# Side-chain swaps in a minibinder against a DUF4846 domain-containing protein

The target is a DUF4846 domain-containing protein from Bacteroidota.

Target sequence: MKNTKYLIPIFIIILLACKPKTDKQRATPVDRLAQDNPQSVKQINNLINPNGQNAESRILPPDGFNRIEVNENSFATYLRQLPLKPDGSEVRYHNGNTKPNRNIYTAVVDMDIGKKDLHQCADAVMRLYAEYLWGQKQYDKIHFNFTNGFRVDYTEWMKGKRIVVKGNKSYWVEANSPSNTYKDFWGYMEIVFSYAGTLSLSKELTSVDIDDMKIGDVFIQGGSPGHAVIVVDIASNPSTNEKAFLLAQSYMPAQEVQILKNPNNDKISPWYSTTFREILKTPEWTFNKGDLKRFGAN

Starting minibinder: NLEEFIRQFIKEFEFVLEYFVEKFEDILEQYRNGNIDEEEAEKKIMELLEEFEQWAEQFLMNFIFQLEQYLEKEREQQ

Here is the predicted structure of the unmutated complex.
Amino acid sequence: MKNTKYLIPIFIIILLACKPKTDKQRATPVDRLAQDNPQSVKQINNLINPNGQNAESRILPPDGFNRIEVNENSFATYLRQLPLKPDGSEVRYHNGNTKPNRNIYTAVVDMDIGKKDLHQCADAVMRLYAEYLWGQKQYDKIHFNFTNGFRVDYTEWMKGKRIVVKGNKSYWVEANSPSNTYKDFWGYMEIVFSYAGTLSLSKELTSVDIDDMKIGDVFIQGGSPGHAVIVVDIASNPSTNEKAFLLAQSYMPAQEVQILKNPNNDKISPWYSTTFREILKTPEWTFNKGDLKRFGAN
Amino acid sequence: NLEEFIRQFIKEFEFVLEYFVEKFEDILEQYRNGNIDEEEAEKKIMELLEEFEQWAEQFLMNFIFQLEQYLEKEREQQ
């Protein structure tokens, strides 16, 4: 065995050295400081309607901005109308644990992600697009590539075929009777989640200029690590032509889809401005302007 | 408050670390059961460590950025 190839434990030790000790001091509350009025400008600019039950009705555009018009039954309409859990809901991991970092998102999308550790960053993006197409009965448009390059068409899955993955090879086999229930669709998505990721997805998507951003576009960095966030809404200011957009993500470990806060600007959070210079800082990942991509027609 | 902010990041790191440990153990299980050979196990381990390293880099950079933003706002409110 090549034991000397495991010099990467040095990396792990370095990273673990950043792990803080168990804290013995639990409380630092200061009653007097709690009465200091931190009701700064950001509380005045409340863009959240707590009674809104979907993204559009929950999250108001910034002053002077209007949501762009979208076509009925489009992917943009599907994303804008994503159902949300009650205001104040916390993101859960696939295993039911609460995501500890609660200050990075403003809303949780009300959708089941399953109990397996599969539905992560790229998976959520693929799931949203595929689920939209499935609801539109556009089954022939549902396809993804595995990281090994194998194309997986949902129409073959509907016929009852299943996939055997052996080493770096994949192939279809006859396995079941034809079926197209949501459970069958979810089974297809789970095999896609298992063998596709940011690397394969980023290669399938087409590069898009920031100025041409549309709802459903994806900031994506393919590789290891990879991450992806999806644009779920856009608003524009007709006086300045500035655009603002909302981002949604899942991440590792597999977790519920969440609409992100904007850590760069409290006045318009959760909205992001398209006027960022070279990098887009999101709460858990930094993207470049060149990372914006779009799903193709087929 | 600052303590709660920092504790949330620490706990997040712990959950993700546990995630990587579980994936590492799964690779060892597959090797032990004969589902993958030594060469394939070594490759999977190296890929997992690379994923962890780059995740940790993003996590630390974003923690530092958000901490700086938090401290700046605390100073402005005083």

All structures and binding changes described here are computational predictions, and none has been checked by experiment.

## Round 1: Q58->E

Q58->E leaves predicted affinity about the same. In the binder's second helix, either side chain lies against target W285 and hydrogen-bonds to the backbone of T286. The pose shifts, but these similarly shaped residues seem to do the same job. The starting design remains the baseline.

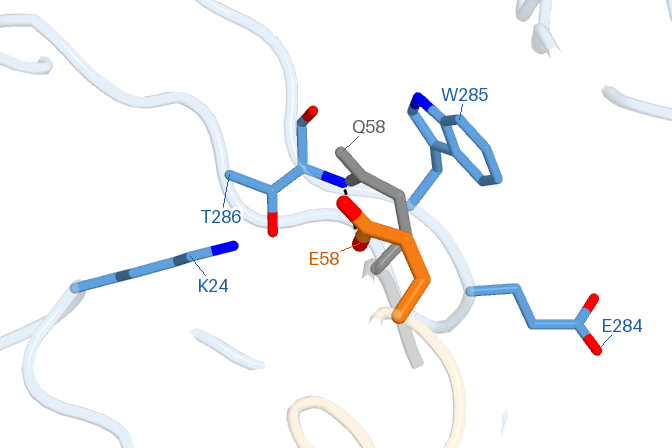
Q58->E near target E284, W285 and T286, with the old side chain gray, the new one orange and target residues blue. Here and below, any dashes link polar atoms that lie close in one sampled model; only those that persist from model to model count as bonds in the text.

## Round 2: Q8->L

With Q8->L, the design is predicted to bind more weakly. Q8, in the first helix, rests on target P100 and hydrogen-bonds to N103, whereas leucine only grazes that loop. The binder moves, with its F15 losing target P100 and its Y19 losing target D117 and Q120. A polar side chain probably suits this asparagine-rich loop better, and Q8 stays.

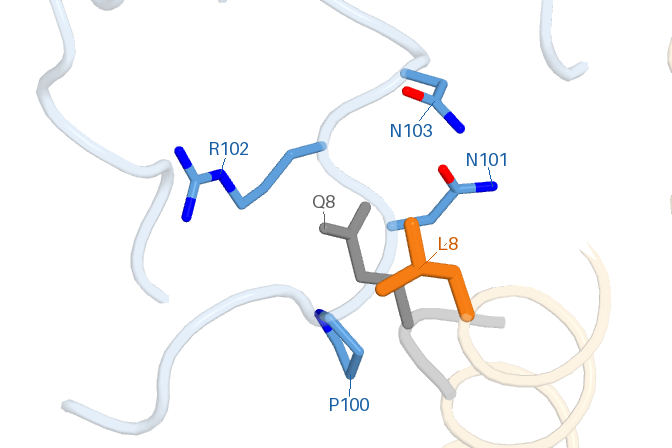
Q8->L beside target P100, N101, R102 and N103.

## Round 3: K73->Q

K73->Q gives a predicted loss. Near the end of the second helix, K73 forms a salt bridge with target D266. Glutamine still touches and hydrogen-bonds to D266, but the missing charge attraction likely matters. Binder Q8 also slips off target P100 as the pose shifts. The swap is dropped.

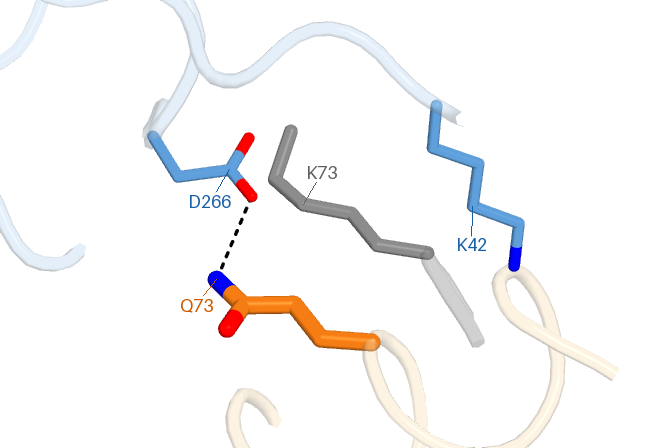
K73->Q with target K42 and D266.

## Round 4: Q54->E

Predicted binding is essentially unchanged by Q54->E. This second-helix position keeps its contact with target P225 and adds W285. Elsewhere, gains may offset losses: binder Y19 gains a hydrogen bond to target D117, for example, while binder N62 loses its bond to the target's E284 backbone. The baseline stands.

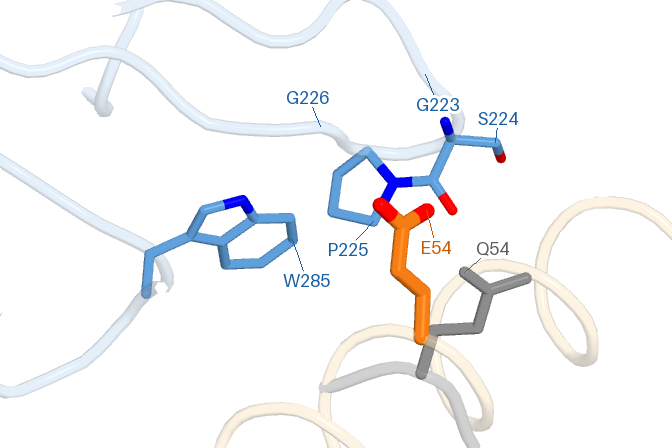
Q54->E near target S224, P225, G226 and W285.

## Round 5: N62->I

N62->I makes a far poorer predicted binder. N62, midway along the second helix, sits against target P283 and E284 and hydrogen-bonds to the E284 backbone. Isoleucine cannot make that bond and instead contacts W285 and T286. In the altered pose, the distant salt bridge from binder E4 to target R102 also breaks. This stretch of target backbone appears to need a polar partner, and the swap is discarded.

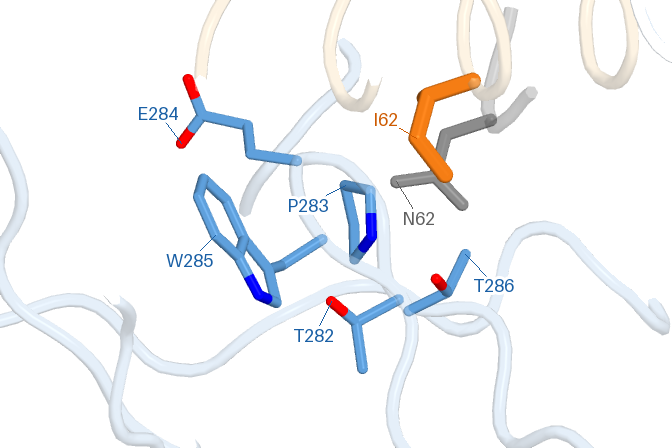
N62->I against target residues T282 to T286.

## Round 6: E50->S

E50->S has no clear effect on predicted affinity. Both glutamate and serine at this second-helix position merely brush target S224, which suggests that it contributes little. The pose moves, but the baseline is retained.

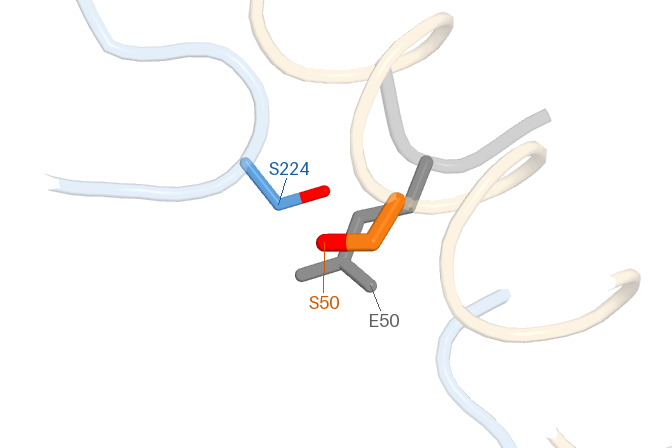
E50->S near target S224.

## Round 7: Q69->R

Predicted affinity decreases with Q69->R. From the second helix, Q69 hydrogen-bonds to the backbone of target P263. Arginine only skims P263, N264 and N265, and the repositioned binder loses the contact between its Q8 and target P100. Although arginine can donate hydrogen bonds, its length may place them poorly here. Q69 is kept.

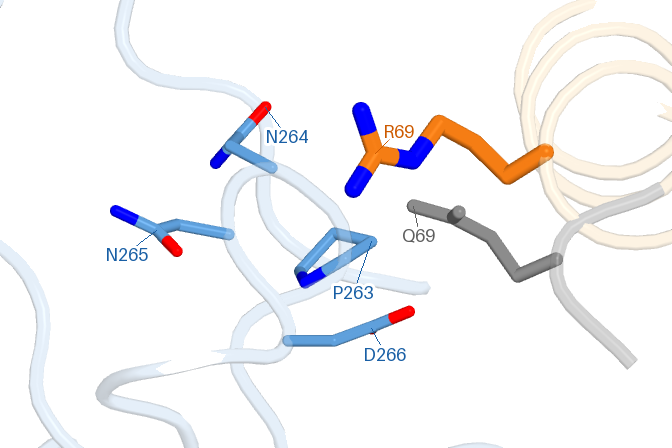
Q69->R beside target residues P263 to D266.

## Round 8: F13->W

F13->W yields neither a predicted gain nor a predicted loss. F13, in the first helix, has no consistent target contact, and the larger tryptophan makes only a glancing one with target C18. The pose shifts and brings binder E51 against target M252, with no evident benefit. The swap is not carried forward.

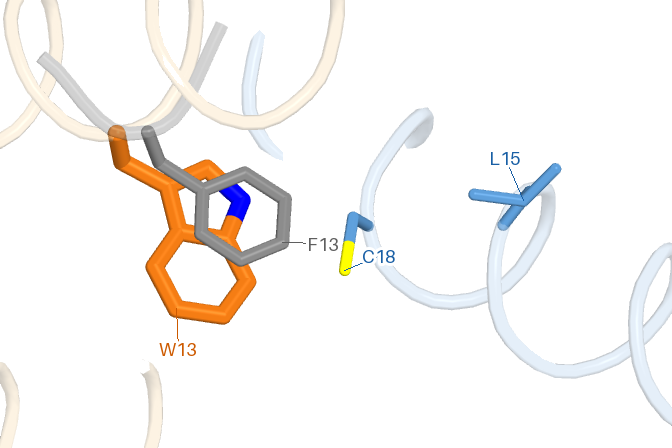
F13->W near target L15 and C18.

## Round 9: E3->T

The E3->T variant is predicted to bind more weakly. At the start of the first helix, E3 lightly touches target R26, A27 and T28, while threonine has no lasting contact. The neighbouring binder E4 loses its salt bridge to target R102, so the cost may be indirect. The baseline keeps E3.

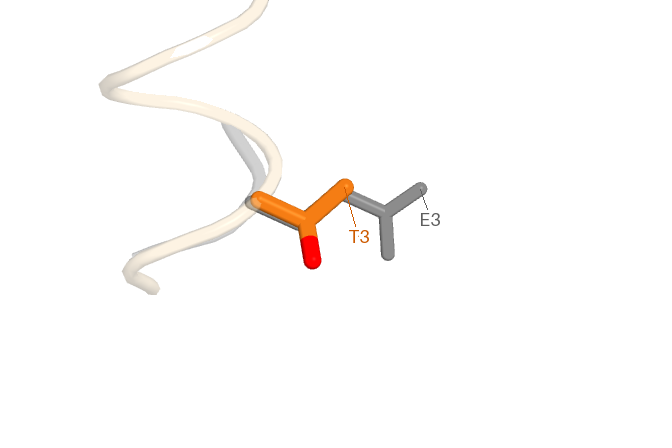
E3->T, with the old binder overlaid on the new pose and no target residue close enough to draw.

## Round 10: Q69->L

Q69->L brings a large predicted loss. Leucine's side chain cannot reproduce glutamine's hydrogen bond to the target's P263 backbone, but the complex cannot be modelled reliably, so the new contacts are unknown. Together with the arginine result, this suggests that both polarity and reach matter here. The swap is rejected.

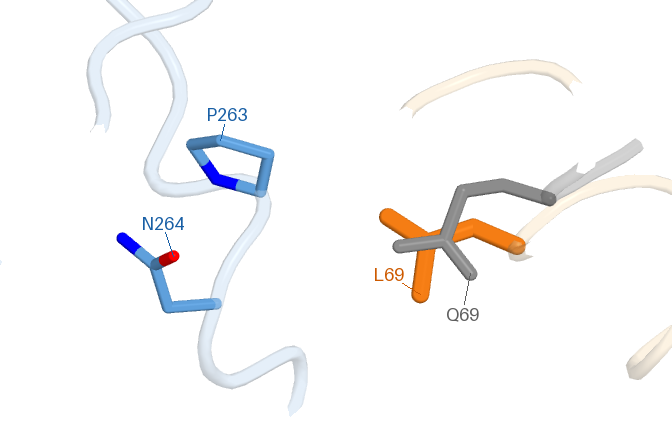
Q69->L with target P263 and N264.

## Round 11: K11->G

With K11->G, the design is predicted to bind more tightly. K11, in the first helix, leans on target P100, which glycine scarcely reaches. The binder resettles, bringing its F5, F13 and F15 against target N103, I14 and P253, respectively. Meanwhile, binder Q8 and F15 leave target P100, and binder Y19 loses its hydrogen bond to target Q120.

Glycine usually destabilizes helices, but removing the lysine may let this one sit more favorably against the target. The mixed contact changes do not settle the cause. This design becomes the baseline.

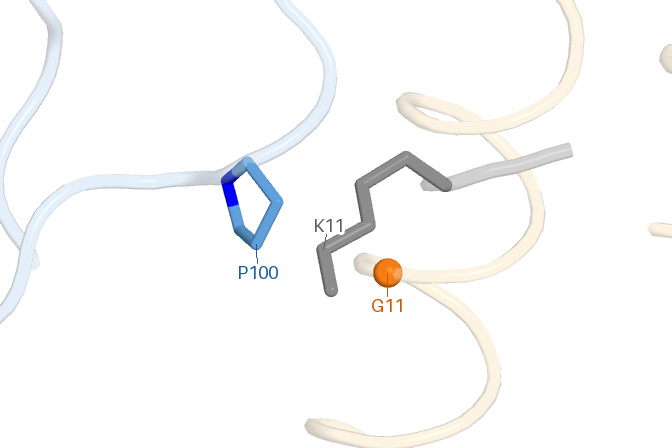
K11->G next to target P100.

## Round 12: F63->I

Predicted affinity decreases sharply with F63->I. In the baseline, F63 of the second helix contacts target C18, whereas isoleucine finds no stable partner. The pose changes and the first helix loses contacts: binder F5 leaves target N103, binder F9 leaves target N101, and binder E12 loses its bond to the N101 backbone. The aromatic ring may help position the helices as well as touch the target. F63 is retained.

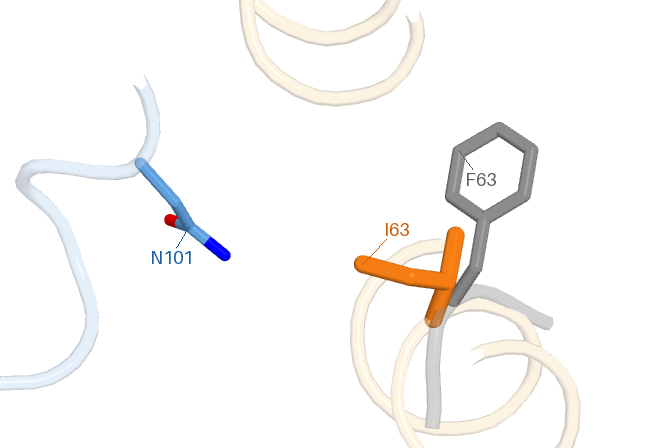
F63->I near target N101, with the old binder overlaid on the new pose.

## Round 13: N62->T

N62->T produces a predicted gain. Threonine keeps asparagine's contacts with target P283 and E284, adds W285, and hydrogen-bonds to the backbone of P283 instead of E284. With the shift in pose, binder Q58 gains a further hydrogen bond to target T286, although that also appeared with isoleucine at 62. Threonine is branched like isoleucine but carries a hydroxyl, so its advantage plausibly comes from combining compact packing with a backbone hydrogen bond. The swap joins G11 in the baseline.

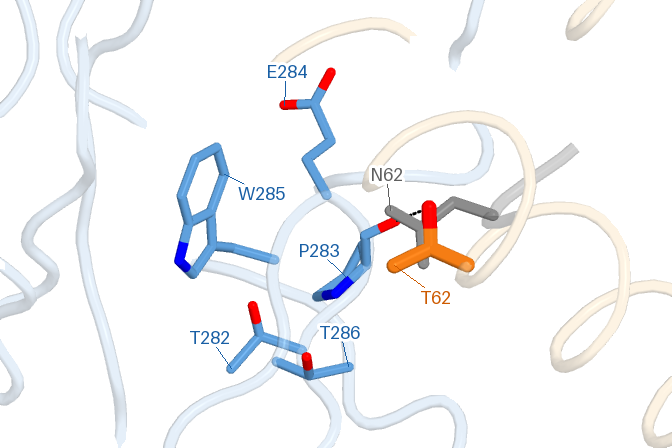
N62->T against target residues T282 to T286.

## Round 14: T62->Q

T62->Q is a poorer predicted binder than the baseline. Glutamine still touches target P283 and E284, but gives up W285 and hydrogen-bonds to T286 instead of the P283 backbone. As the binder moves, its Q58 loses the added bond to target T286 and its F9 leaves target N103. Polarity alone seems insufficient, with glutamine probably too long for this site. T62 stays.

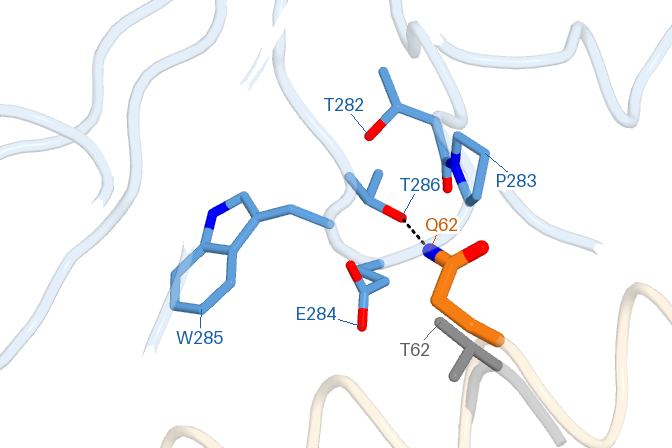
T62->Q against target residues T282 to T286.

## Round 15: K73->R

Predicted affinity holds roughly steady with K73->R. Arginine preserves lysine's packing and salt bridge with target D266 and, in a shifted pose, adds a hydrogen bond to the P263 backbone. Given the glutamine result, positive charge appears to matter more than which residue supplies it. The baseline is unchanged.

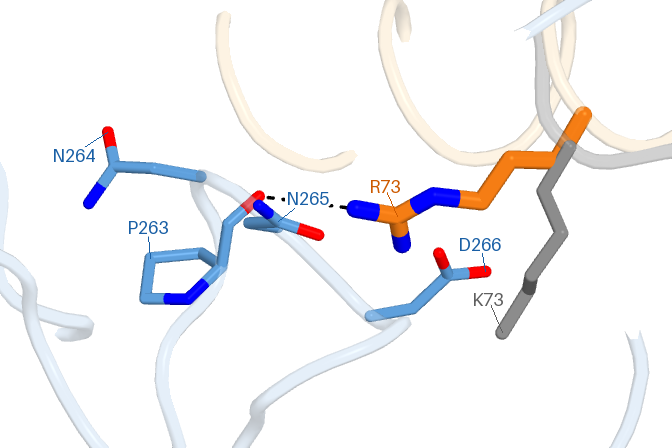
K73->R near target residues P263 to D266, with the old binder overlaid on the new pose.

## The resulting design

The best design carries K11->G/N62->T. It is predicted to bind far more tightly than the starting design, and its interface is modelled with confidence.

Final minibinder: NLEEFIRQFIGEFEFVLEYFVEKFEDILEQYRNGNIDEEEAEKKIMELLEEFEQWAEQFLMTFIFQLEQYLEKEREQQ

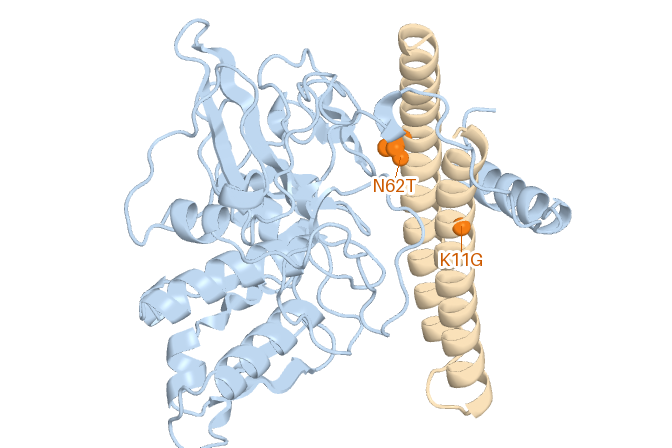
The whole final complex, with the target pale blue, the binder pale orange and the positions changed from the start as orange spheres.

## What the predictions favor

On the binder's first helix, the predictions favor polar Q8 facing the target's N101 to N103 loop, and glycine over lysine at 11 near target P100. Other contacts come from positions that were never swapped, so their preferences are untested. Binder E12 pairs with target K99 and Y93, and binder E14 with target K19. The binder's aromatic F5, F9 and F15 cover target N103, N101, Y93 and N97, while its Y19, F20 and W55 meet target D117 and Y251 to P253.

On the second helix, the predictions favor a small hydrogen-bonding residue at 62, best of all threonine, against target P283 to W285. They also favor phenylalanine at 63, glutamine at 69 and a positive charge at 73 opposite target D266, although F63 and Q69 are not among the final model's main contacts. Binder positions 54 and 58, near target P225 and W285, tolerated either glutamine or glutamate, and the swaps at 13 and 50 made little difference.

The changes to avoid are aliphatic replacements for the binder's polar residues at 8, 62 and 69, longer side chains at 62 or 69, isoleucine at 63, threonine at 3 and loss of the charge at 73.